# Designing a minibinder for YedF

The target is the sulfurtransferase-like selenium metabolism protein YedF from Bacteroidota.

Target sequence: MQRNTLIQITKNGMGTGSEELGLQLITNYFKLLDADGRTPKIIVFYNAGVKLICENSPALEALQNLSKKGVQLLACKTCLDYFSLADKIKVGTVGSMPDIITLQADADKVINL

Starting binder sequence: SESERRNEQARKHVEFQYQLMAERGNREQRREIRRLYREVRREARRIERRGPGSEREVKRAYKRFFRRLYRVVSPRDKFVVEGAIENV

Predicted starting complex, target first:
Amino acid sequence: MQRNTLIQITKNGMGTGSEELGLQLITNYFKLLDADGRTPKIIVFYNAGVKLICENSPALEALQNLSKKGVQLLACKTCLDYFSLADKIKVGTVGSMPDIITLQADADKVINL
Amino acid sequence: SESERRNEQARKHVEFQYQLMAERGNREQRREIRRLYREVRREARRIERRGPGSEREVKRAYKRFFRRLYRVVSPRDKFVVEGAIENV
């Protein structure tokens, strides 16, 4: 994976359709990304995707492992506030829309999931 | 503890913003950004060693860092730093 790859997560899952399957898919995606070692520079979360870094997310272990490998994890402040999750974050840090815009402009590749 | 968790969150936020800004601007700006970061990290560590109840004072130190950073960064980056102040 290119050094400056941005993965952006726009929902509490992967793809459109079954919510349960989507959550399983994104959880497995992070596990496999960690195991493969082809990691991005940063993963950003917005909209319902912010739930993935919060309490009770099935993806927490995989995301914590990615963070230990130096992958930055950034969640949208507005989105966390909307879902009342600001005090429920278990991994990563909080950013704003200006942060996300700057990261997108600087990235060599953007993967939207 | 909750105090340690809040201090860690603030530290990660500051570290992220530093890393974002440290690669931007001219050589003089980048040098000053690195100096400001080293100073605030030393200050924050001193405050954190005081133990539980230090988180408000740590956040004040980080807000001062961001205000100084705002004066150093290029005009196009100022709105990013302004947002960072709000997130502390």

All structures and binding effects described here are predicted by computation rather than measured.

## Step 1

Q: Is binding gained or reduced with p.Gly83Ala in the binder's helix 4?

A: Gained, by prediction. Glycine makes no lasting contact, whereas alanine rests its methyl group on target Pro98. It probably fills a small gap and may also steady the helix. The edit enters the working design.

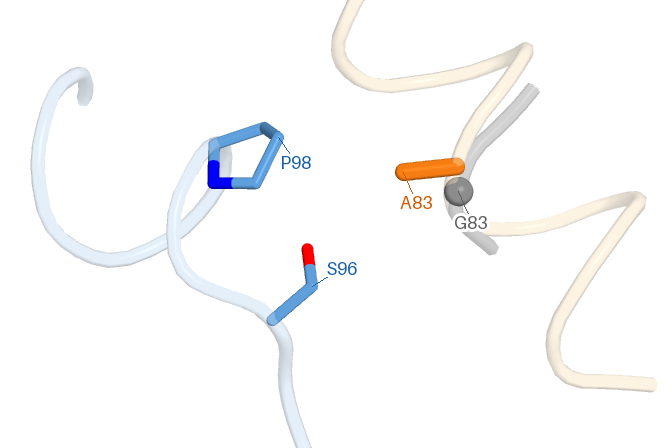
The p.Gly83Ala site, with the old residue in gray, the new in orange and target Ser96 and Pro98 in blue. These views use one predicted model apiece and draw its polar contacts as dashes; some don't hold up in repeat predictions, and the text doesn't count them.

## Step 2

Q: Does p.Lys12Arg in helix 1 sacrifice binding strength?

A: No, predicted strength is about the same. Lysine only grazes target Gly92 and Thr93. Arginine hydrogen-bonds to the Gly92 backbone, but binder His13 loses its bond to the backbone of target Val94, perhaps an even trade. Lys12 stays.

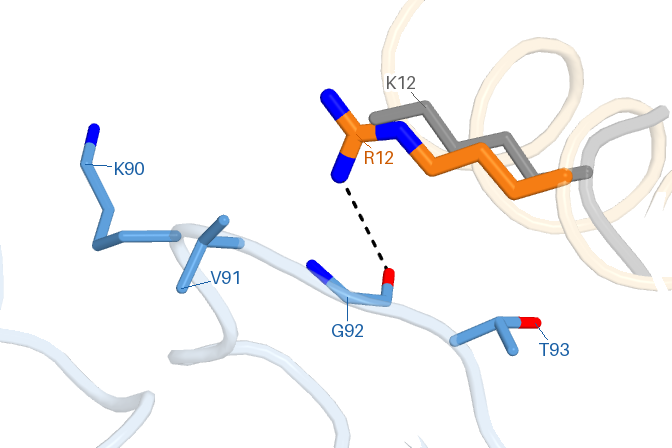
The p.Lys12Arg edit beside target Lys90, Val91, Gly92 and Thr93.

## Step 3

Q: Relative to the working design, does p.Ser54Asn in helix 3 make a tighter or a looser binder?

A: Neither; modelled affinity is similar. Neither side chain keeps contact with YedF. Elsewhere, binder Phe16 gains contact with target Gln72, while binder His13 loses its bond to target Val94. Ser54 stays.

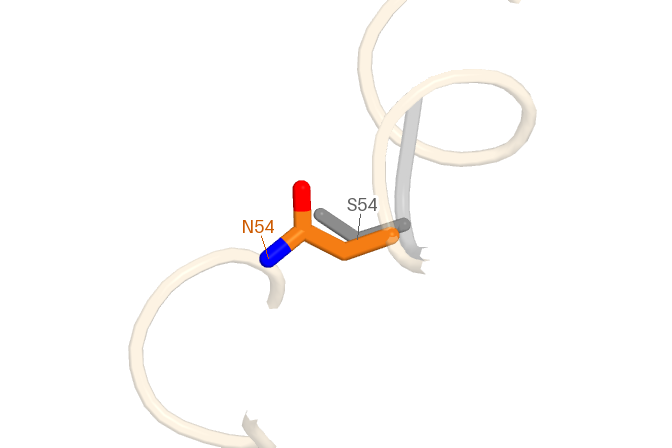
The p.Ser54Asn edit, with no target residue close enough to show.

## Step 4

Q: Is binding gained or reduced with p.Phe79Trp in helix 4?

A: A gain is predicted. Phenylalanine touches target Pro98, while the larger tryptophan ring also reaches Ile101, probably covering more nonpolar surface. Binder Val80 adds contact with target Asp99. The edit is kept.

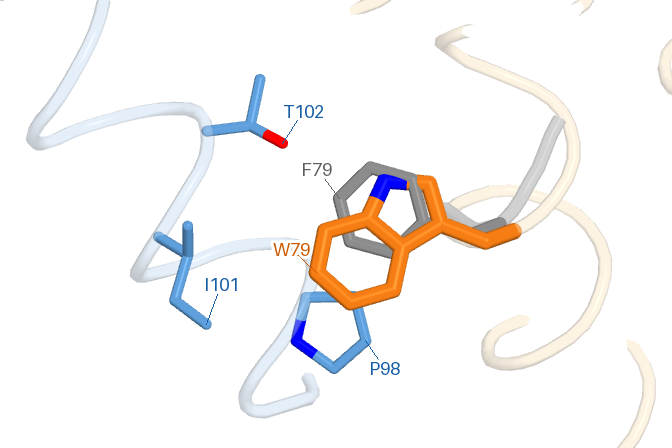
The p.Phe79Trp edit near target Pro98, Ile101 and Thr102.

## Step 5

Q: Does p.Trp79Met sacrifice binding strength?

A: Yes, predicted strength falls. Methionine keeps target Pro98 but misses Ile101, and binder Val80 and Ala83 lose touch with target Asp99 and Pro98, respectively. A flexible nonpolar chain seems a poor substitute for the broad ring. Trp79 stays.

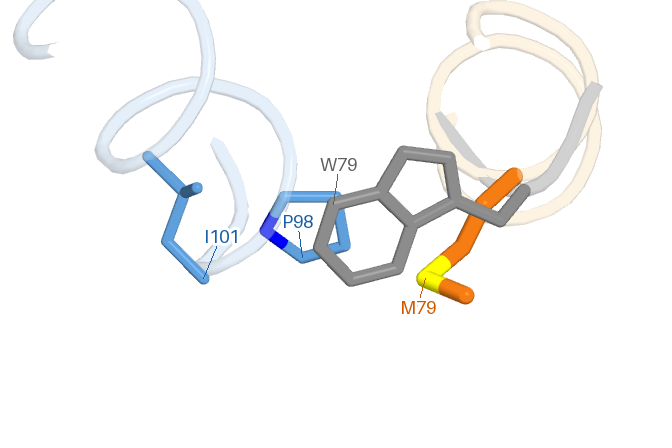
The p.Trp79Met edit facing target Pro98 and Ile101.

## Step 6

Q: Is the binder tighter or looser with p.Gln17Arg in helix 1?

A: Looser, as modelled. Glutamine hydrogen-bonds to target Asp99; arginine forms a salt bridge there and bonds to the target's Val94 backbone. Binder Phe16 gains target Ile42 and Gln72, but both it and binder Val80 lose Asp99, and binder His13 loses its backbone hydrogen bond to target Thr93. Accommodating the long side chain may cost more than its bonds return. Gln17 stays.

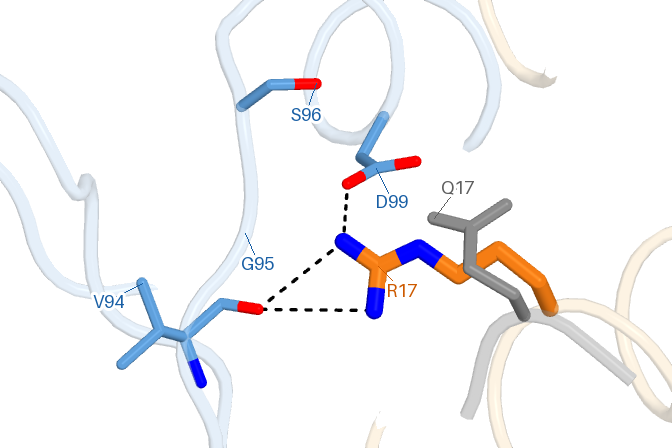
The p.Gln17Arg edit with target Val94, Gly95, Ser96 and Asp99.

## Step 7

Q: Is binding gained or reduced with p.Phe16His in helix 1?

A: Reduced, by prediction. Phenylalanine nestles against target Leu74, Thr93, Asp99 and Leu103. Histidine retains Leu74 and Thr93 and hydrogen-bonds to Asp99, but loses Leu103. This leucine-lined site appears to prefer a nonpolar ring. Phe16 stays.

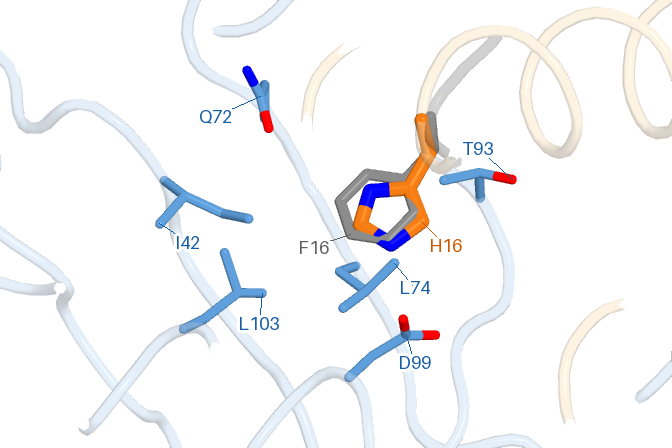
The p.Phe16His edit among target Ile42, Gln72, Leu74, Thr93, Asp99 and Leu103.

## Step 8

Q: Does p.Arg24Lys, at the end of helix 1, sacrifice binding strength?

A: No, computed strength is essentially preserved. Either positive side chain forms a salt bridge with target Asp106, which likely explains the tolerance. Binder Leu20 also picks up contact with target Thr102. Arg24 stays.

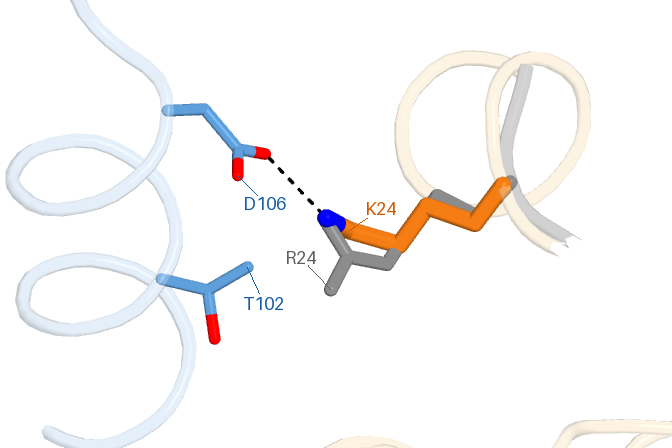
The p.Arg24Lys edit beside target Thr102 and Asp106.

## Step 9

Q: Relative to the working design, is the p.Ala83Leu variant tighter or looser?

A: Looser, in the prediction. Leucine adds target Ser96 to alanine's contact with Pro98, but binder Val80 parts from target Asp99. The gap may suit a methyl group, with greater bulk nudging helix 4 out of place. Ala83 stays.

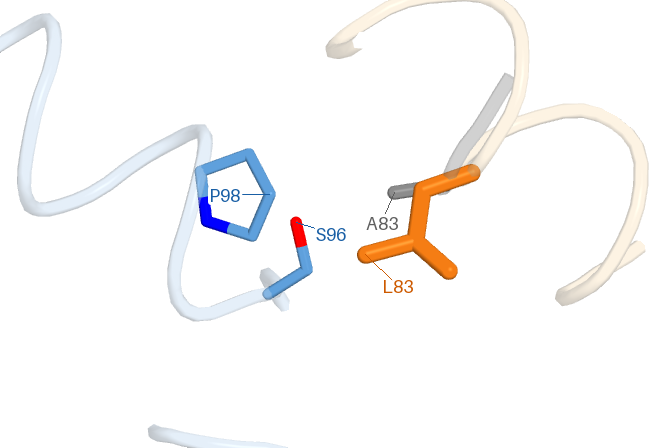
The p.Ala83Leu edit near target Ser96 and Pro98.

## Step 10

Q: Is binding gained or reduced with p.Arg24Asn?

A: Neither; predicted binding is about unchanged. A hydrogen bond replaces the salt bridge to target Asp106, suggesting that a neutral polar partner suffices. Binder Leu20 gains target Asp99 and Thr102, while binder Val80 loses Asp99. Arg24 stays.

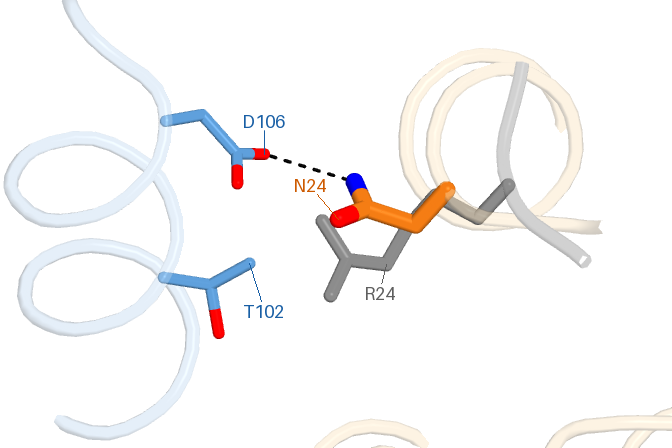
The p.Arg24Asn edit with target Thr102 and Asp106.

## Step 11

Q: Does p.Leu20Ile in helix 1 sacrifice binding strength?

A: Yes, a loss is predicted. Both isomers touch target Leu103, but other contacts shift. Binder Gln9 and Lys12 gain target Val94 and Thr93, respectively, while binder His13 and Phe16 lose Thr93 and binder Ala83 loses target Pro98. Isoleucine branches near the backbone, which may alter how the helix sits. Leu20 stays.

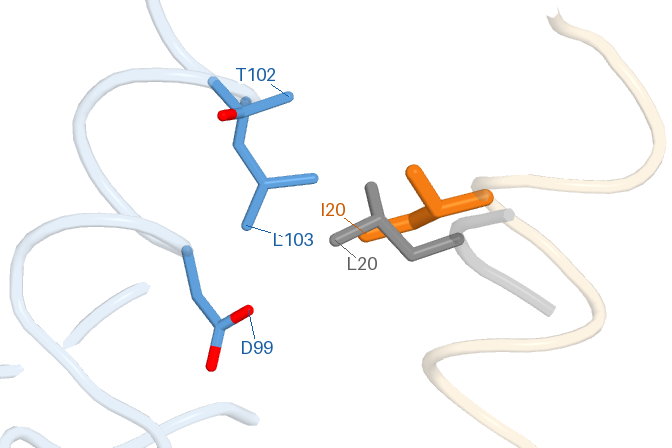
The p.Leu20Ile edit facing target Asp99, Thr102 and Leu103.

## Step 12

Q: Is the binder tighter or looser with p.Gly25Ala, in the loop after helix 1?

A: Much tighter, by prediction. Neither residue holds contact with YedF. Binder Phe16 gains target Gln72 and binder Val80 loses target Asp99, which hardly explains so large an effect. Alanine may restrict the loop to a favorable shape. The edit is kept.

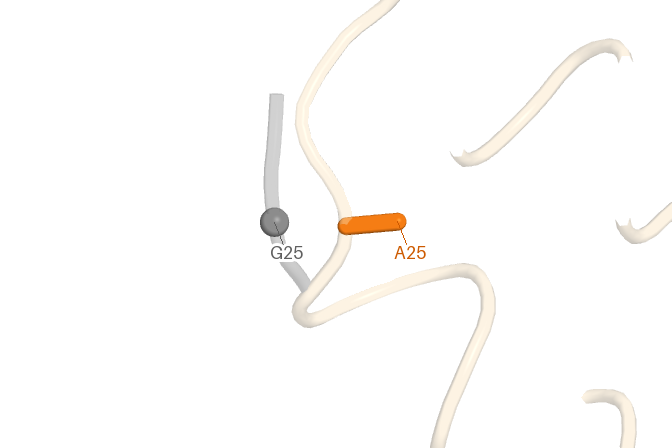
The p.Gly25Ala edit, with no target residue near enough to draw.

## Step 13

Q: Is binding gained or reduced with p.Arg5His, early in helix 1?

A: Neither; computed binding is similar. Arginine only brushes target Asp87, and histidine brushes Asp87 and Ile89. Such glancing contacts probably contribute little. Arg5 stays.

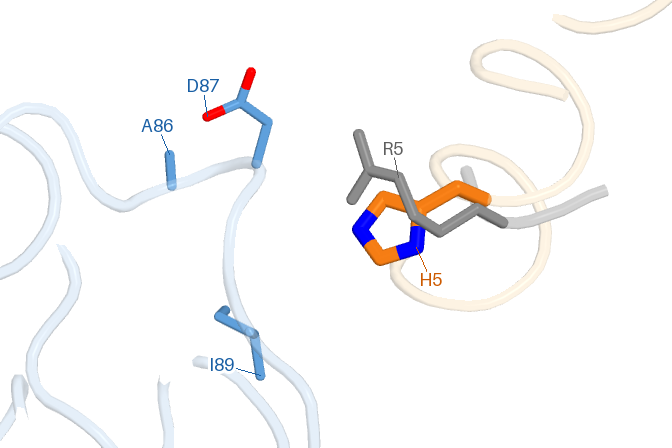
The p.Arg5His edit near target Ala86, Asp87 and Ile89.

## Step 14

Q: Does p.Asn87Met in the binder's helix 4 sacrifice binding strength?

A: No, predicted strength improves. Asparagine leans on target Lys77, while methionine also lies along Val94, Gly95 and Ser96. The wider reach of this flexible, nonpolar chain apparently outweighs the loss of binder His13's bond to the target's Val94 backbone. The edit is kept.

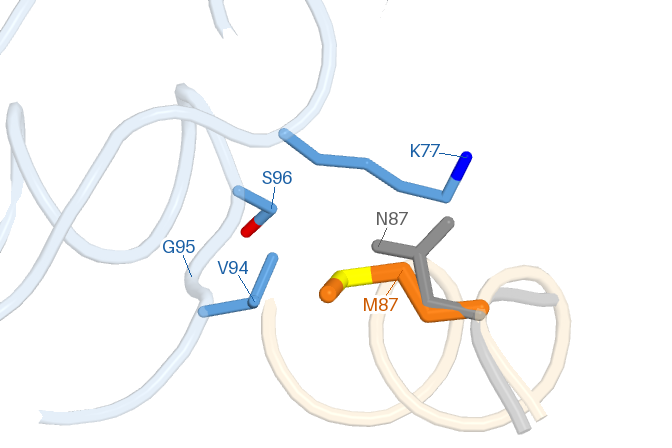
The p.Asn87Met edit with target Lys77, Val94, Gly95 and Ser96.

## Step 15

Q: Relative to the working design, is the p.Trp79Phe variant tighter or looser?

A: Looser, as modelled. Restoring phenylalanine keeps target Pro98 but gives up Ile101, supporting the idea from step 4 that tryptophan's reach matters. Trp79 stays.

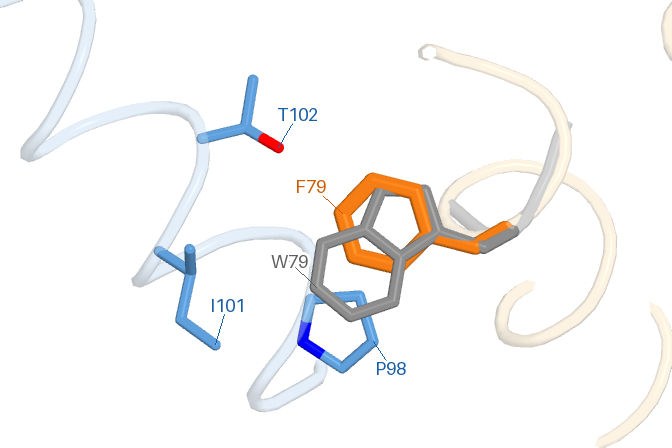
The p.Trp79Phe edit beside target Pro98, Ile101 and Thr102.

## Step 16

Q: Is binding gained or reduced with p.Lys12Arg in the present working design?

A: Neither; the prediction again hardly moves. Where lysine skims target Gly92 and Thr93, arginine hydrogen-bonds to the Gly92 backbone. Binder Gln9 loses its own bond there, so one donor seems simply to replace another. Lys12 stays.

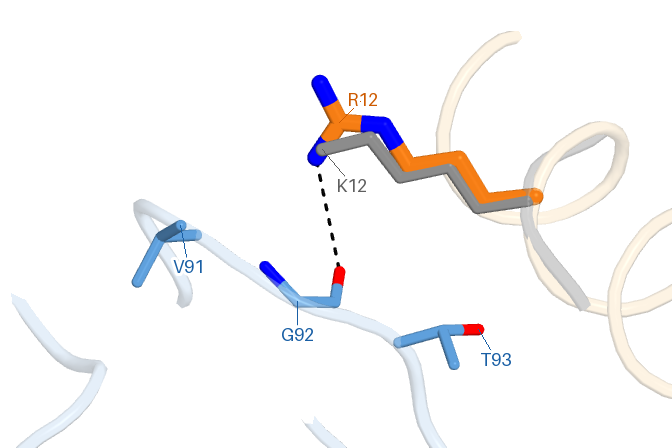
The p.Lys12Arg edit near target Val91, Gly92 and Thr93.

## Step 17

Q: Does p.Gln17Thr sacrifice binding strength?

A: No, expected strength is roughly preserved. The shorter threonine gives up the hydrogen bond to target Asp99, and binder His13 and Phe16 lose target Thr93. Meanwhile, binder Arg5, Lys12 and Phe16 settle against target Asp87, Thr93 and Ile42, respectively. Glutamine's bond appears dispensable, or these contacts compensate. Gln17 stays.

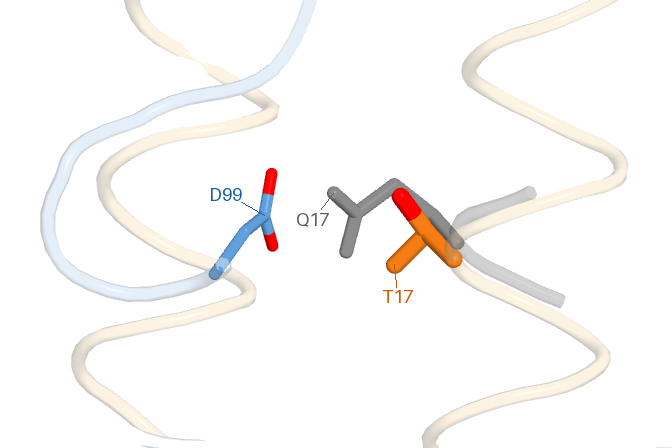
The p.Gln17Thr edit with target Asp99.

## Step 18

Q: Is the p.Trp79Arg variant a tighter or a looser binder than the working design?

A: Looser, by prediction. Arginine meets target Pro98 but not Ile101, and a regained bond from binder His13 to target Val94 does not make up the difference. A charged chain probably covers this nonpolar patch poorly. Trp79 stays.

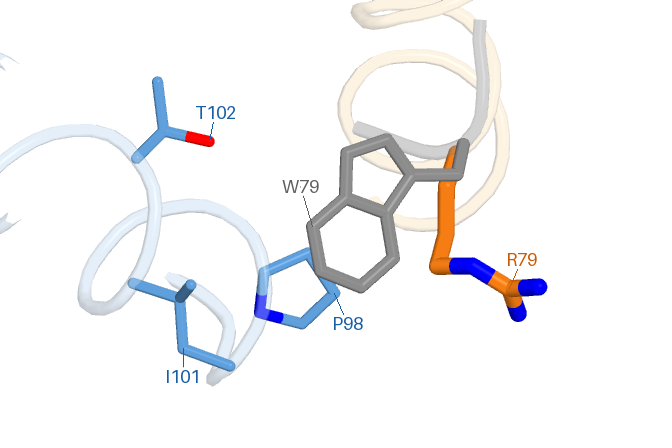
The p.Trp79Arg edit facing target Pro98, Ile101 and Thr102.

## Step 19

Q: Is binding gained or reduced with p.Met87Asp?

A: A reduction is predicted. Aspartate touches target Lys77 without forming a salt bridge and loses Val94, Gly95 and Ser96. Binder Phe16 also loses target Gln72. Reach seems to count for more here than opposite charge. Met87 stays.

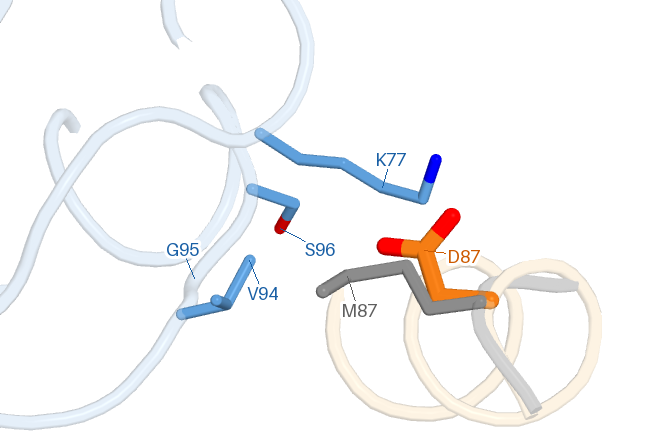
The p.Met87Asp edit beside target Lys77, Val94, Gly95 and Ser96.

## The resulting design

The best design overall carries p.Gly25Ala, p.Phe79Trp, p.Gly83Ala and p.Asn87Met. It is predicted to bind far better than the starting binder, and its interface is modelled with confidence.

Final sequence: SESERRNEQARKHVEFQYQLMAERANREQRREIRRLYREVRREARRIERRGPGSEREVKRAYKRFFRRLYRVVSPRDKWVVEAAIEMV

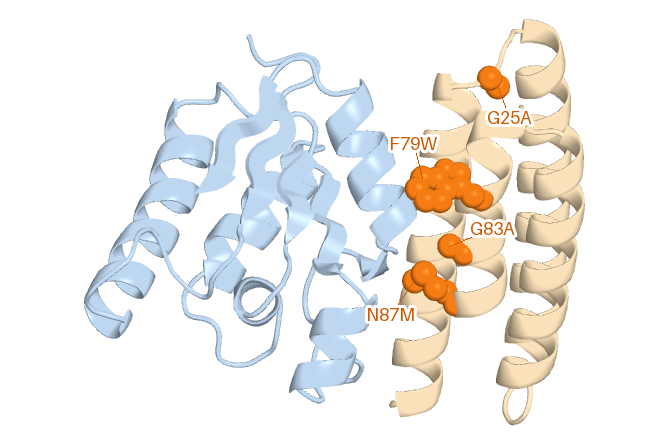
The whole final complex, with the target pale blue, the binder pale orange and the changed side chains as orange spheres.

## What YedF wants from a binder

The predictions favor nonpolar contacts from binder helices 1 and 4. Helix 1 does best with phenylalanine at position 16, against target Leu74, Thr93 and Leu103, and leucine at 20. Helix 4 does best with tryptophan at 79 spanning target Pro98 and Ile101, a small alanine at 83 joining binder Val80 on Pro98, and a long methionine at 87 along target Lys77 and Val94 to Ser96. Alanine is strongly favored over glycine at loop position 25, despite making no steady contact.

Polar positions are more forgiving. Binder position 24 can meet target Asp106 with a salt bridge or a hydrogen bond, position 17 accepts glutamine or threonine, and the edits tried at 5, 12 and 54 matter little.

In the binder, the predictions disfavor histidine at 16, arginine at 17, isoleucine at 20, leucine at 83, aspartate at 87, and phenylalanine, methionine or arginine at 79. An added hydrogen bond or salt bridge does not ensure better predicted binding, especially when it costs existing contacts.